Designing a Helical Binder Against a Beta-Barrel Surface

The surface to be covered is one face of a small beta-barrel. Its strands offer a stripe of exposed aromatic rings, flanked by a lysine and an asparagine, and the loops beside them carry acidic and polar groups and open backbone. A binder here needs greasy side chains for the stripe and polar or charged ones for its edges.

The target is the Retrovirus-related Pol polyprotein from transposon TNT 1-94-like beta-barrel domain-containing protein, from Sesamum; the sequence shown may be one domain of it. The binder is a 94-residue helical minibinder. Structures and binding labels alike are computed, the labels coming from scores of the predicted interfaces, and nothing has been measured.

Target sequence: MFMVEVNMITNVASWVLDTGYGAHICNNLQVLERSKKLSKDEIILRLGDGKAVAAKAVGSLNIVISDHIRIELKDCYYVPRMIKNIISIPVLDNNGYAFKMNKNGFIFIFDDNYHLLGTLVNGLYTLQK
Starting binder sequence: DKKEKFWKSLQKLLDLADEAIKKKDEESFNKFLKALEEYEEKEDIKNVVMVLDILYLYVKVMYEKDKSDFVKRMLEELDSLLKIFIKKKKEENQ

A model of the two together, with the target as the first chain:
């Protein structure tokens, strides 16, 4: 009998680094610290296909891979139907992070203290863990 | 500025690592290690730890694509150096 290890073969990238979004977006309310509920029309996010979606909450999130590989997302919006979690490159740029790319499909993100590395997975820069 | 200087140094080390990964010979590996040693001697401990951490993660990803014993040895050397300098950084902060 063939047994399928579904949780072992589903390797969903946690976070996509994206220039097309003006905000950090998550699909899991539990990861947000000090979340605040948002009114129905308070925050509307517009996606690349022109679709508008309402954010349900906003909070902060620390992504910590190690002592030096970490980032704080100060305002991350909860949208339960998002397929992927989004780290907004424009927001990080405004917060003073540098971005450098190389020919091998890597993106290097760093400030004075911390860094992140992303790799191309199916045409999207995805946070490397 | 400071971020551009940091990137310029890191880019040189990444290029040397790429050459070592490609050629898989002692000459290119020693060239990489020598450049890395020069960086370690010139730069403050915070920057050294950061560079080693980025290089480790970079070579780890490259090892997943190219599972050679040579790239594994590069990764093991970077892991060893990273552990040494993390310990040194913690001792300097005490």
């Amino acid at each position: 009998m063939f047994m399928v290890e579904v949780n072992m073969i589903t390797n969903v990238a946690s976070w996509v680094l994206d220039t097309g979004y003006g905000a950090h977006i998550c699909n899991n309310l539990q990861v947000l610290e000090r979340s605040k509920k948002l009114s129905k029309d308070e925050i509307i996010l517009r996606l690349g296909d022109g679709k508008a979606v309402a954010a349900k909450a906003v909070g902060s999130l620390n992504i910590v891979i190690s002592d030096h590989i970490r980032i704080e997302l100060k305002d991350c919006y909860y949208v339960p139907r998002m397929i992927k979690n989004i780290i907004s490159i424009p927001v990080l740029d405004n917060n003073g992070y540098a971005f450098k790319m190389n020919k091998n499909g890597f993106i290097f993100i760093f400030d004075d203290n911390y860094h992140l590395l992303g790799t191309l997975v199916n045409g999207l820069y995805t946070l490397q863990k | 500025d400071k971020k551009e200087k940091f990137w310029k140094s890191l880019q040189k080390l990444l290029d040397l690592a790429d050459e070592a990964i490609k050629k898989k010979d002692e000459e290119s590996f020693n060239k990489f290690l020598k450049a890395l040693e020069e960086y370690e001697e010139k730069e403050d401990i915070k920057n050294v730890v950061m560079v080693l951490d980025i290089l480790y993660l970079y070579v780890k990803v490259m090892y997943e694509k190219d599972k050679s014993d040579f790239v594994k040895r590069m990764l093991e050397e970077l892991d060893s150096l990273l552990k040494i300098f993390i310990k040194k950084k913690k001792e300097e902060n005490q």

In the starting model, the binder's first and third helices do most of the work. Binder Trp7, Leu14, Ile54 and Tyr58 cover the target's aromatic stripe, Phe106, Phe108 and Phe110. Around them, binder Glu4 forms a salt bridge with target Lys100, binder Lys3 hydrogen-bonds to the backbone of target Gly96, and binder Asp18 reaches target Asn104. Each candidate below is compared with the baseline, the best design so far.

1. Candidate 1 carries K3L + D18N, both in the first helix. It scores far below the baseline, which stays as it was. Lys3 had hydrogen-bonded to the backbone of target Gly96 while lying against target Phe110; Leu3 keeps Phe110 and touches target Asp111, but the hydrogen bond is gone. Asn18 hardly reaches target Asn104, which Asp18 had bonded. A likely reason is the loss of polar contacts at both positions, though the pair cannot be separated.

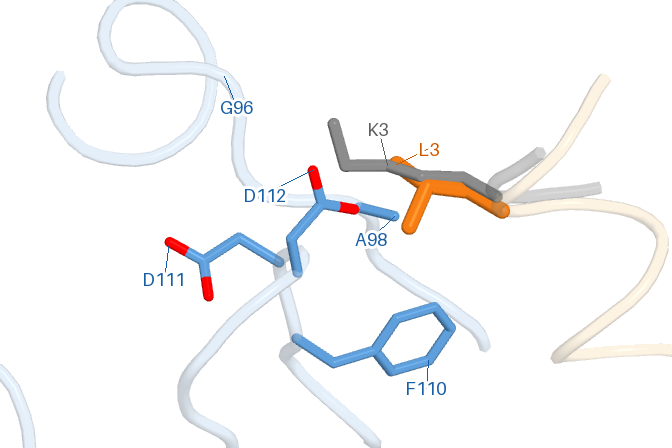
Close-up of K3L, with the old side chain gray, the new one orange, and target residues Gly96, Ala98, Phe110, Asp111 and Asp112 blue. These views use one predicted model apiece and draw its polar contacts as dashes; the text counts only contacts that most of the models share.

2. Candidate 2 carries E41K in the second helix + M50R in the third. Predicted binding is stronger, and this design becomes the baseline. Position 41 has no steady target contact before or after. Met50 had rested on target Asn113 and Tyr114; Arg50 lies against target His68, Asn113 and His115 and hydrogen-bonds to the backbone of Asp111, Asp112 and Tyr114. Arginine's charge probably suits this acidic loop, but E41K may share the credit.

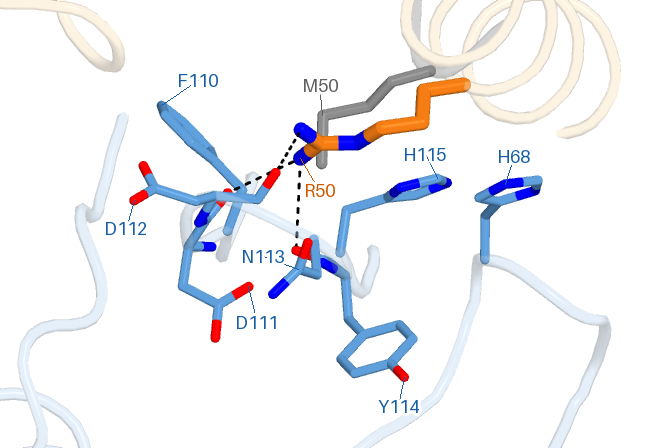
Close-up of M50R, with target residues His68, Phe110, Asp111, Asp112, Asn113, Tyr114 and His115.

3. Candidate 3 carries S28T + R50M, the second of which restores the starting residue. It scores level with the baseline, which is kept. Position 28 touches nothing on the target. Met50 gives up the backbone hydrogen bonds of Arg50 and settles against target Phe110, Tyr114 and His115. Greasy contacts may make up for the lost polar ones, so the previous gain cannot be pinned on Arg50.

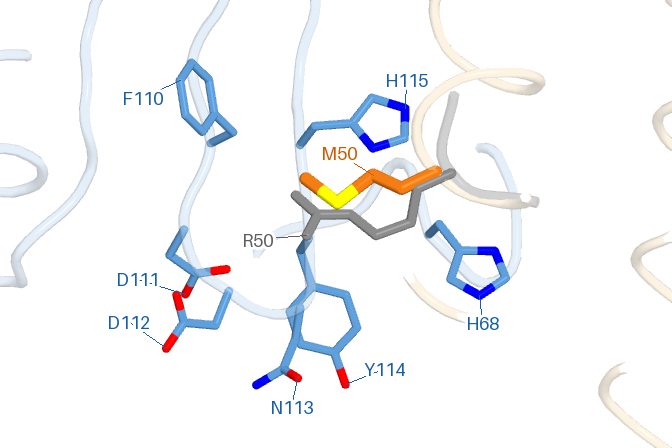
Close-up of R50M, with target residues His68, Phe110, Asp111, Asp112, Asn113, Tyr114 and His115.

4. Candidate 4 carries a single replacement, K46S, in the third helix. The prediction shows no real change, and the baseline stands. Lys46 had hydrogen-bonded to target Asn113 and lain against it; the shorter Ser46 only grazes target His68. The model seems to place little weight on this edge contact.

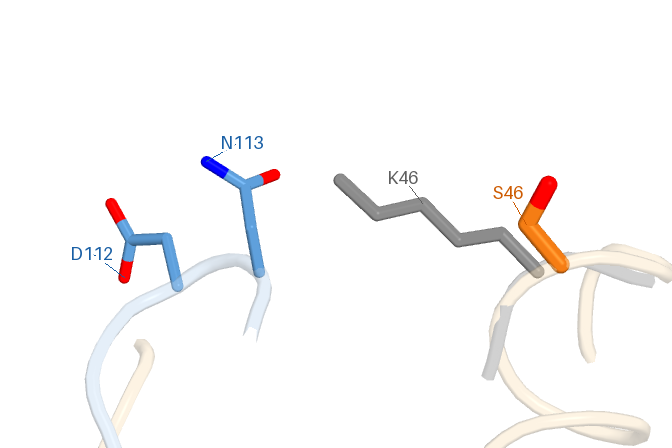
Close-up of K46S, with target residues Asp112 and Asn113.

5. Candidate 5 carries L14V, in the first helix. It comes out ahead in the prediction and becomes the new baseline. Leu14 sits on target Phe108, and so does Val14. Both side chains are greasy and suit an aromatic ring, so the contacts do not explain why the smaller one does better.

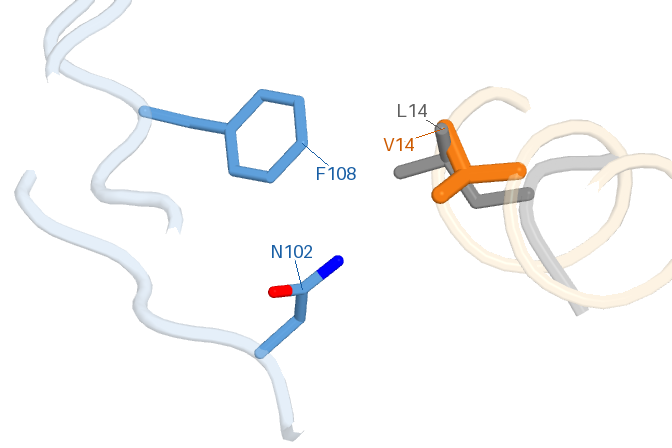
Close-up of L14V, with target residues Asn102 and Phe108.

6. Candidate 6 carries R50M + L57R, both in the third helix. It lands about even with the baseline, which is retained. Met50 again swaps backbone hydrogen bonds for contact with target Asn113, Tyr114 and His115. Leu57 had covered target Ile69, Leu117 and Gln128; Arg57 rests on target Ile65, Leu117 and Lys129, and hydrogen-bonds to His115 and to the backbone of Gln128 and Lys129. New polar contacts may offset the greasy ones given up.

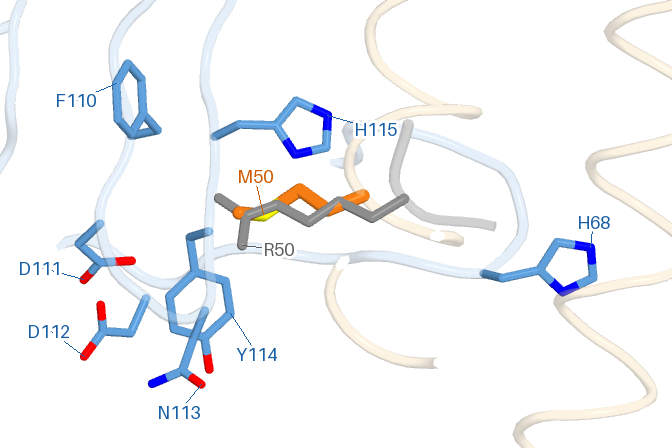
Close-up of R50M, with target residues His68, Phe110, Asp111, Asp112, Asn113, Tyr114 and His115.

7. Candidate 7 carries M62F, near the end of the third helix. Its score matches the baseline's, so nothing is carried forward. Met62 lies against target Phe106; Phe62 does the same and adds target Asn104. Both side chains are greasy, which probably explains why they are interchangeable here.

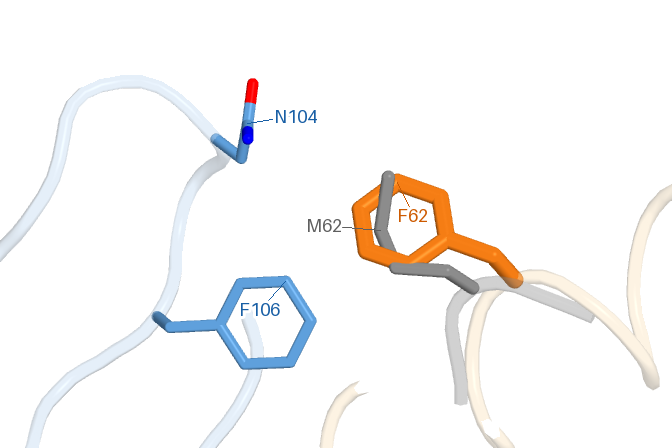
Close-up of M62F, with target residues Asn104 and Phe106.

8. Candidate 8 carries K2S, at the start of the first helix. Predicted binding is essentially unchanged, and the baseline remains. Lys2 had only brushed target Asp112, whereas Ser2 hydrogen-bonds to it. One polar contact at the rim appears to count for little.

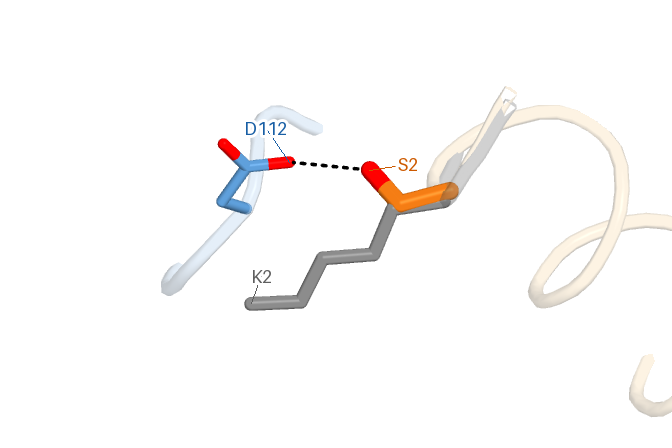
Close-up of K2S, with target residue Asp112.

9. Candidate 9 carries S9P, in the first helix. It neither gains nor loses noticeably, and the baseline is kept. Neither Ser9 nor Pro9 has a steady target contact. Elsewhere, binder Lys2 forms a salt bridge with target Asp112 and binder Lys3 reaches target Ala98, yet these additions bring no clear benefit.

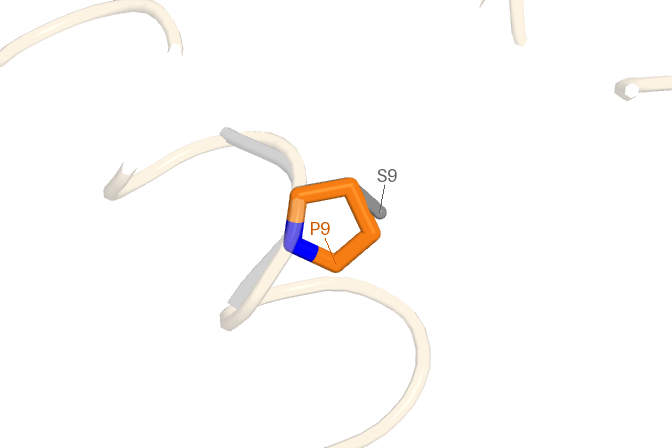
Close-up of S9P, where no target residue is close enough to be drawn.

10. Candidate 10 carries K46A + E64D, both in the third helix. It is on a par with the baseline, which does not change. In the current model Lys46 merely grazes target His68, and Ala46 does likewise. Glu64 had skimmed target Gln128, a touch that Asp64 loses. With so little contact at stake, a flat result is unsurprising.

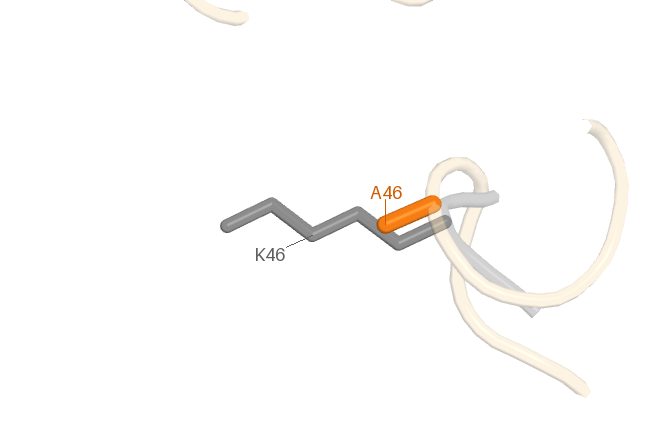
Close-up of K46A, where no target residue is close enough to be drawn.

11. Candidate 11 carries E4W + D53S + E64D. It falls far behind the baseline, which is kept. The model no longer places this binder with confidence, so no new contacts can be read. Glu4 had formed the salt bridge with target Lys100, and Asp53 had hydrogen-bonded to target Ser66 and lain against Ile69. Losing two acidic groups that touch the target is a plausible cause; E64D looked harmless alongside K46A.

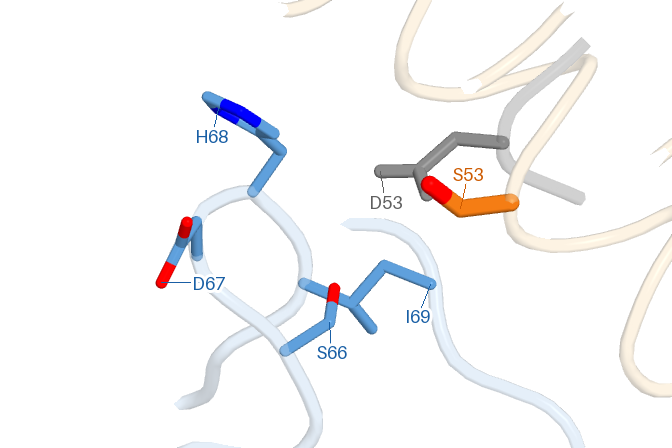
Close-up of D53S, with target residues Ser66, Asp67, His68 and Ile69.

12. Candidate 12 carries L10Q + Y58W + K89R. Predicted binding is far weaker, and the baseline holds. Again the placement is lost. Leu10 had covered target Phe108, and Tyr58 had lain on target Phe106 and Phe108 while hydrogen-bonding to Asn102 and Asn104; Lys89 barely met target His68. Tryptophan keeps an aromatic ring but lacks tyrosine's hydroxyl, and glutamine puts a polar group against a greasy ring. Either could be to blame.

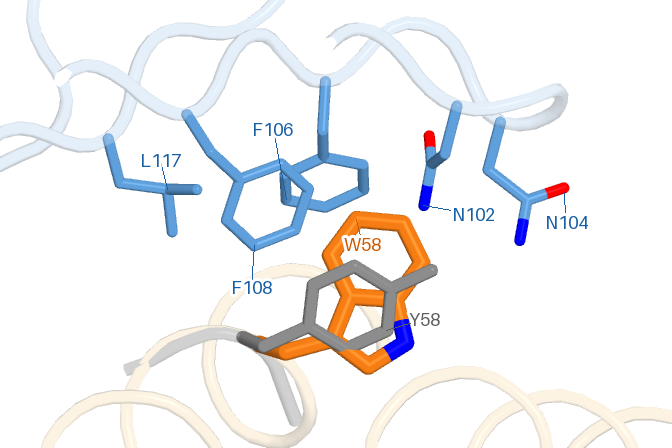
Close-up of Y58W, the variant laid onto the earlier design's pose, with target residues Asn102, Asn104, Phe106, Phe108 and Leu117.

13. Candidate 13 carries R50H + D53F + K89S. It scores below the baseline, which stays in place. His50 keeps target His115 but loses the backbone hydrogen bonds to Asp111 and Asp112. Phe53 gains greasy contact with target Ile65, Ser66 and Ile69, but gives up the hydrogen bond to Ser66. Ser89 touches nothing. Lost polar contacts may outweigh the added grease, though the three replacements are not separated.

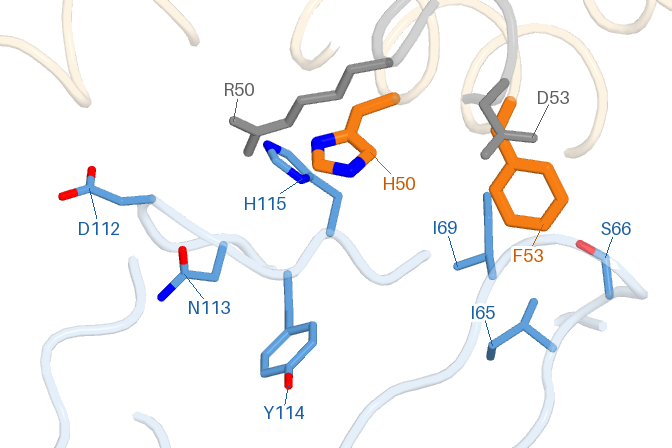
Close-up of R50H and D53F, with target residues Ile65, Ser66, Ile69, Asp112, Asn113, Tyr114 and His115.

14. Candidate 14 carries Y58T + K65A, in the third helix. It scores far below the baseline, which is unchanged. The confident placement disappears once more. Thr58 has a hydroxyl but no ring to lay on target Phe106 and Phe108, while Lys65 had only skimmed Asn104 and Phe106. Taken with Y58W, this suggests that position 58 needs both ring and hydroxyl, although each test had companions.

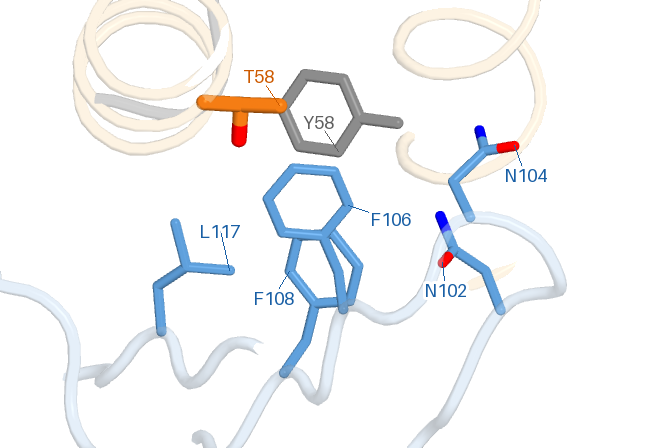
Close-up of Y58T, with target residues Asn102, Asn104, Phe106, Phe108 and Leu117.

15. Candidate 15 carries R50T + K60E, also in the third helix. The prediction puts it level with the baseline, which is kept. Thr50 retains only target His115 from Arg50's contacts, and Glu60 loses a faint touch on target Lys129. Position 50 evidently tolerates a small side chain in the model.

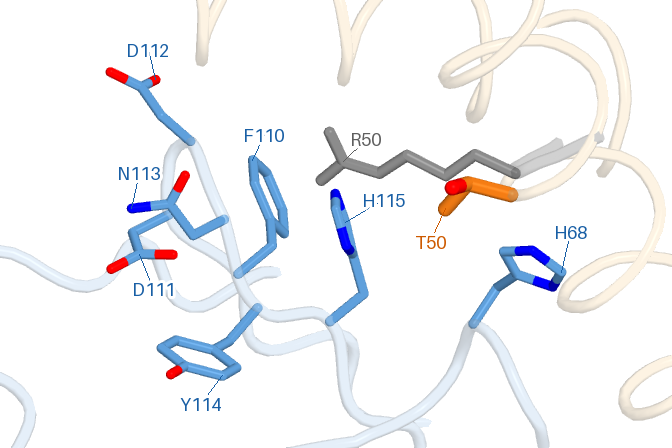
Close-up of R50T, with target residues His68, Phe110, Asp111, Asp112, Asn113, Tyr114 and His115.

16. Candidate 16 carries S9P + M62F + K89Y. Predicted binding is stronger, and it becomes the baseline. Phe62 spans target Asn104 and Phe106, binder Lys2 forms a salt bridge with target Asp112, and binder Lys46 returns to Asn113. Tyr89 has no steady target contact. S9P and M62F each made no difference alone, so the gain belongs to K89Y or to the combination, and the contacts do not say which.

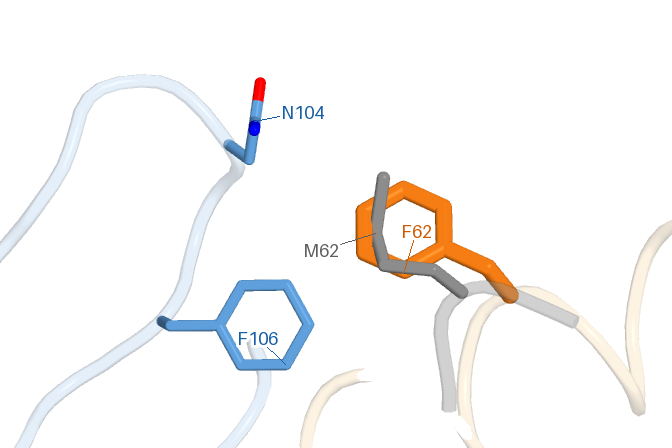
Close-up of M62F, with target residues Asn104 and Phe106.

The last baseline is the best design overall, and it is predicted to bind far more strongly than the starting one. It carries S9P, L14V, E41K, M50R, M62F and K89Y.

Final binder sequence: DKKEKFWKPLQKLVDLADEAIKKKDEESFNKFLKALEEYEKKEDIKNVVRVLDILYLYVKVFYEKDKSDFVKRMLEELDSLLKIFIKKYKEENQ

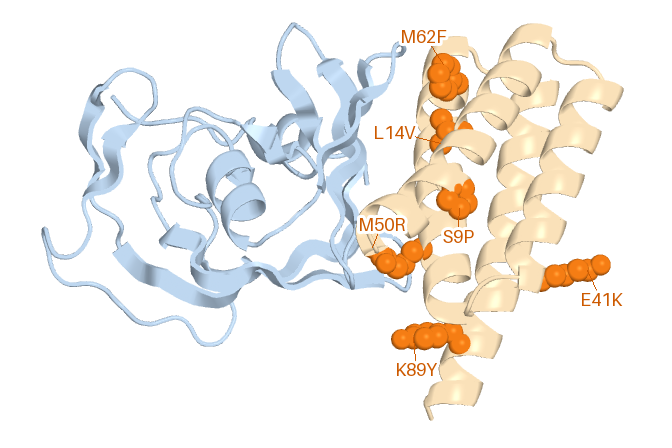
The whole final complex, with the target pale blue, the binder pale orange, and side chains that differ from the start shown as orange spheres.

What does this target want from a binder? The predictions favor a greasy core against the aromatic stripe. At binder position 14, valine is preferred to leucine over target Phe108; at position 62, methionine and phenylalanine both suit Phe106. Tyrosine at position 58 looks central, joining a ring for Phe106 and Phe108 to hydrogen bonds with Asn102 and Asn104.

Around that core, the predictions favor matched charge and polarity: lysine at position 3 for the Gly96 backbone, glutamate at 4 for Lys100, and aspartate at 18 for Asn104 and at 53 for Ser66. Every candidate that replaced one of these scored worse, but always with other replacements, so their separate weights are unknown.

Positions 2 and 46 are forgiving, and position 50 accepts arginine, methionine or threonine; histidine there was tried only in a weaker combination. The predictions advise against removing the ring or hydroxyl at 58, stripping the acids at 4 and 53, or placing a polar side chain at 10, over Phe108. They also warn against counting contacts: several new hydrogen bonds brought no gain, and some gains came without a contact to explain them.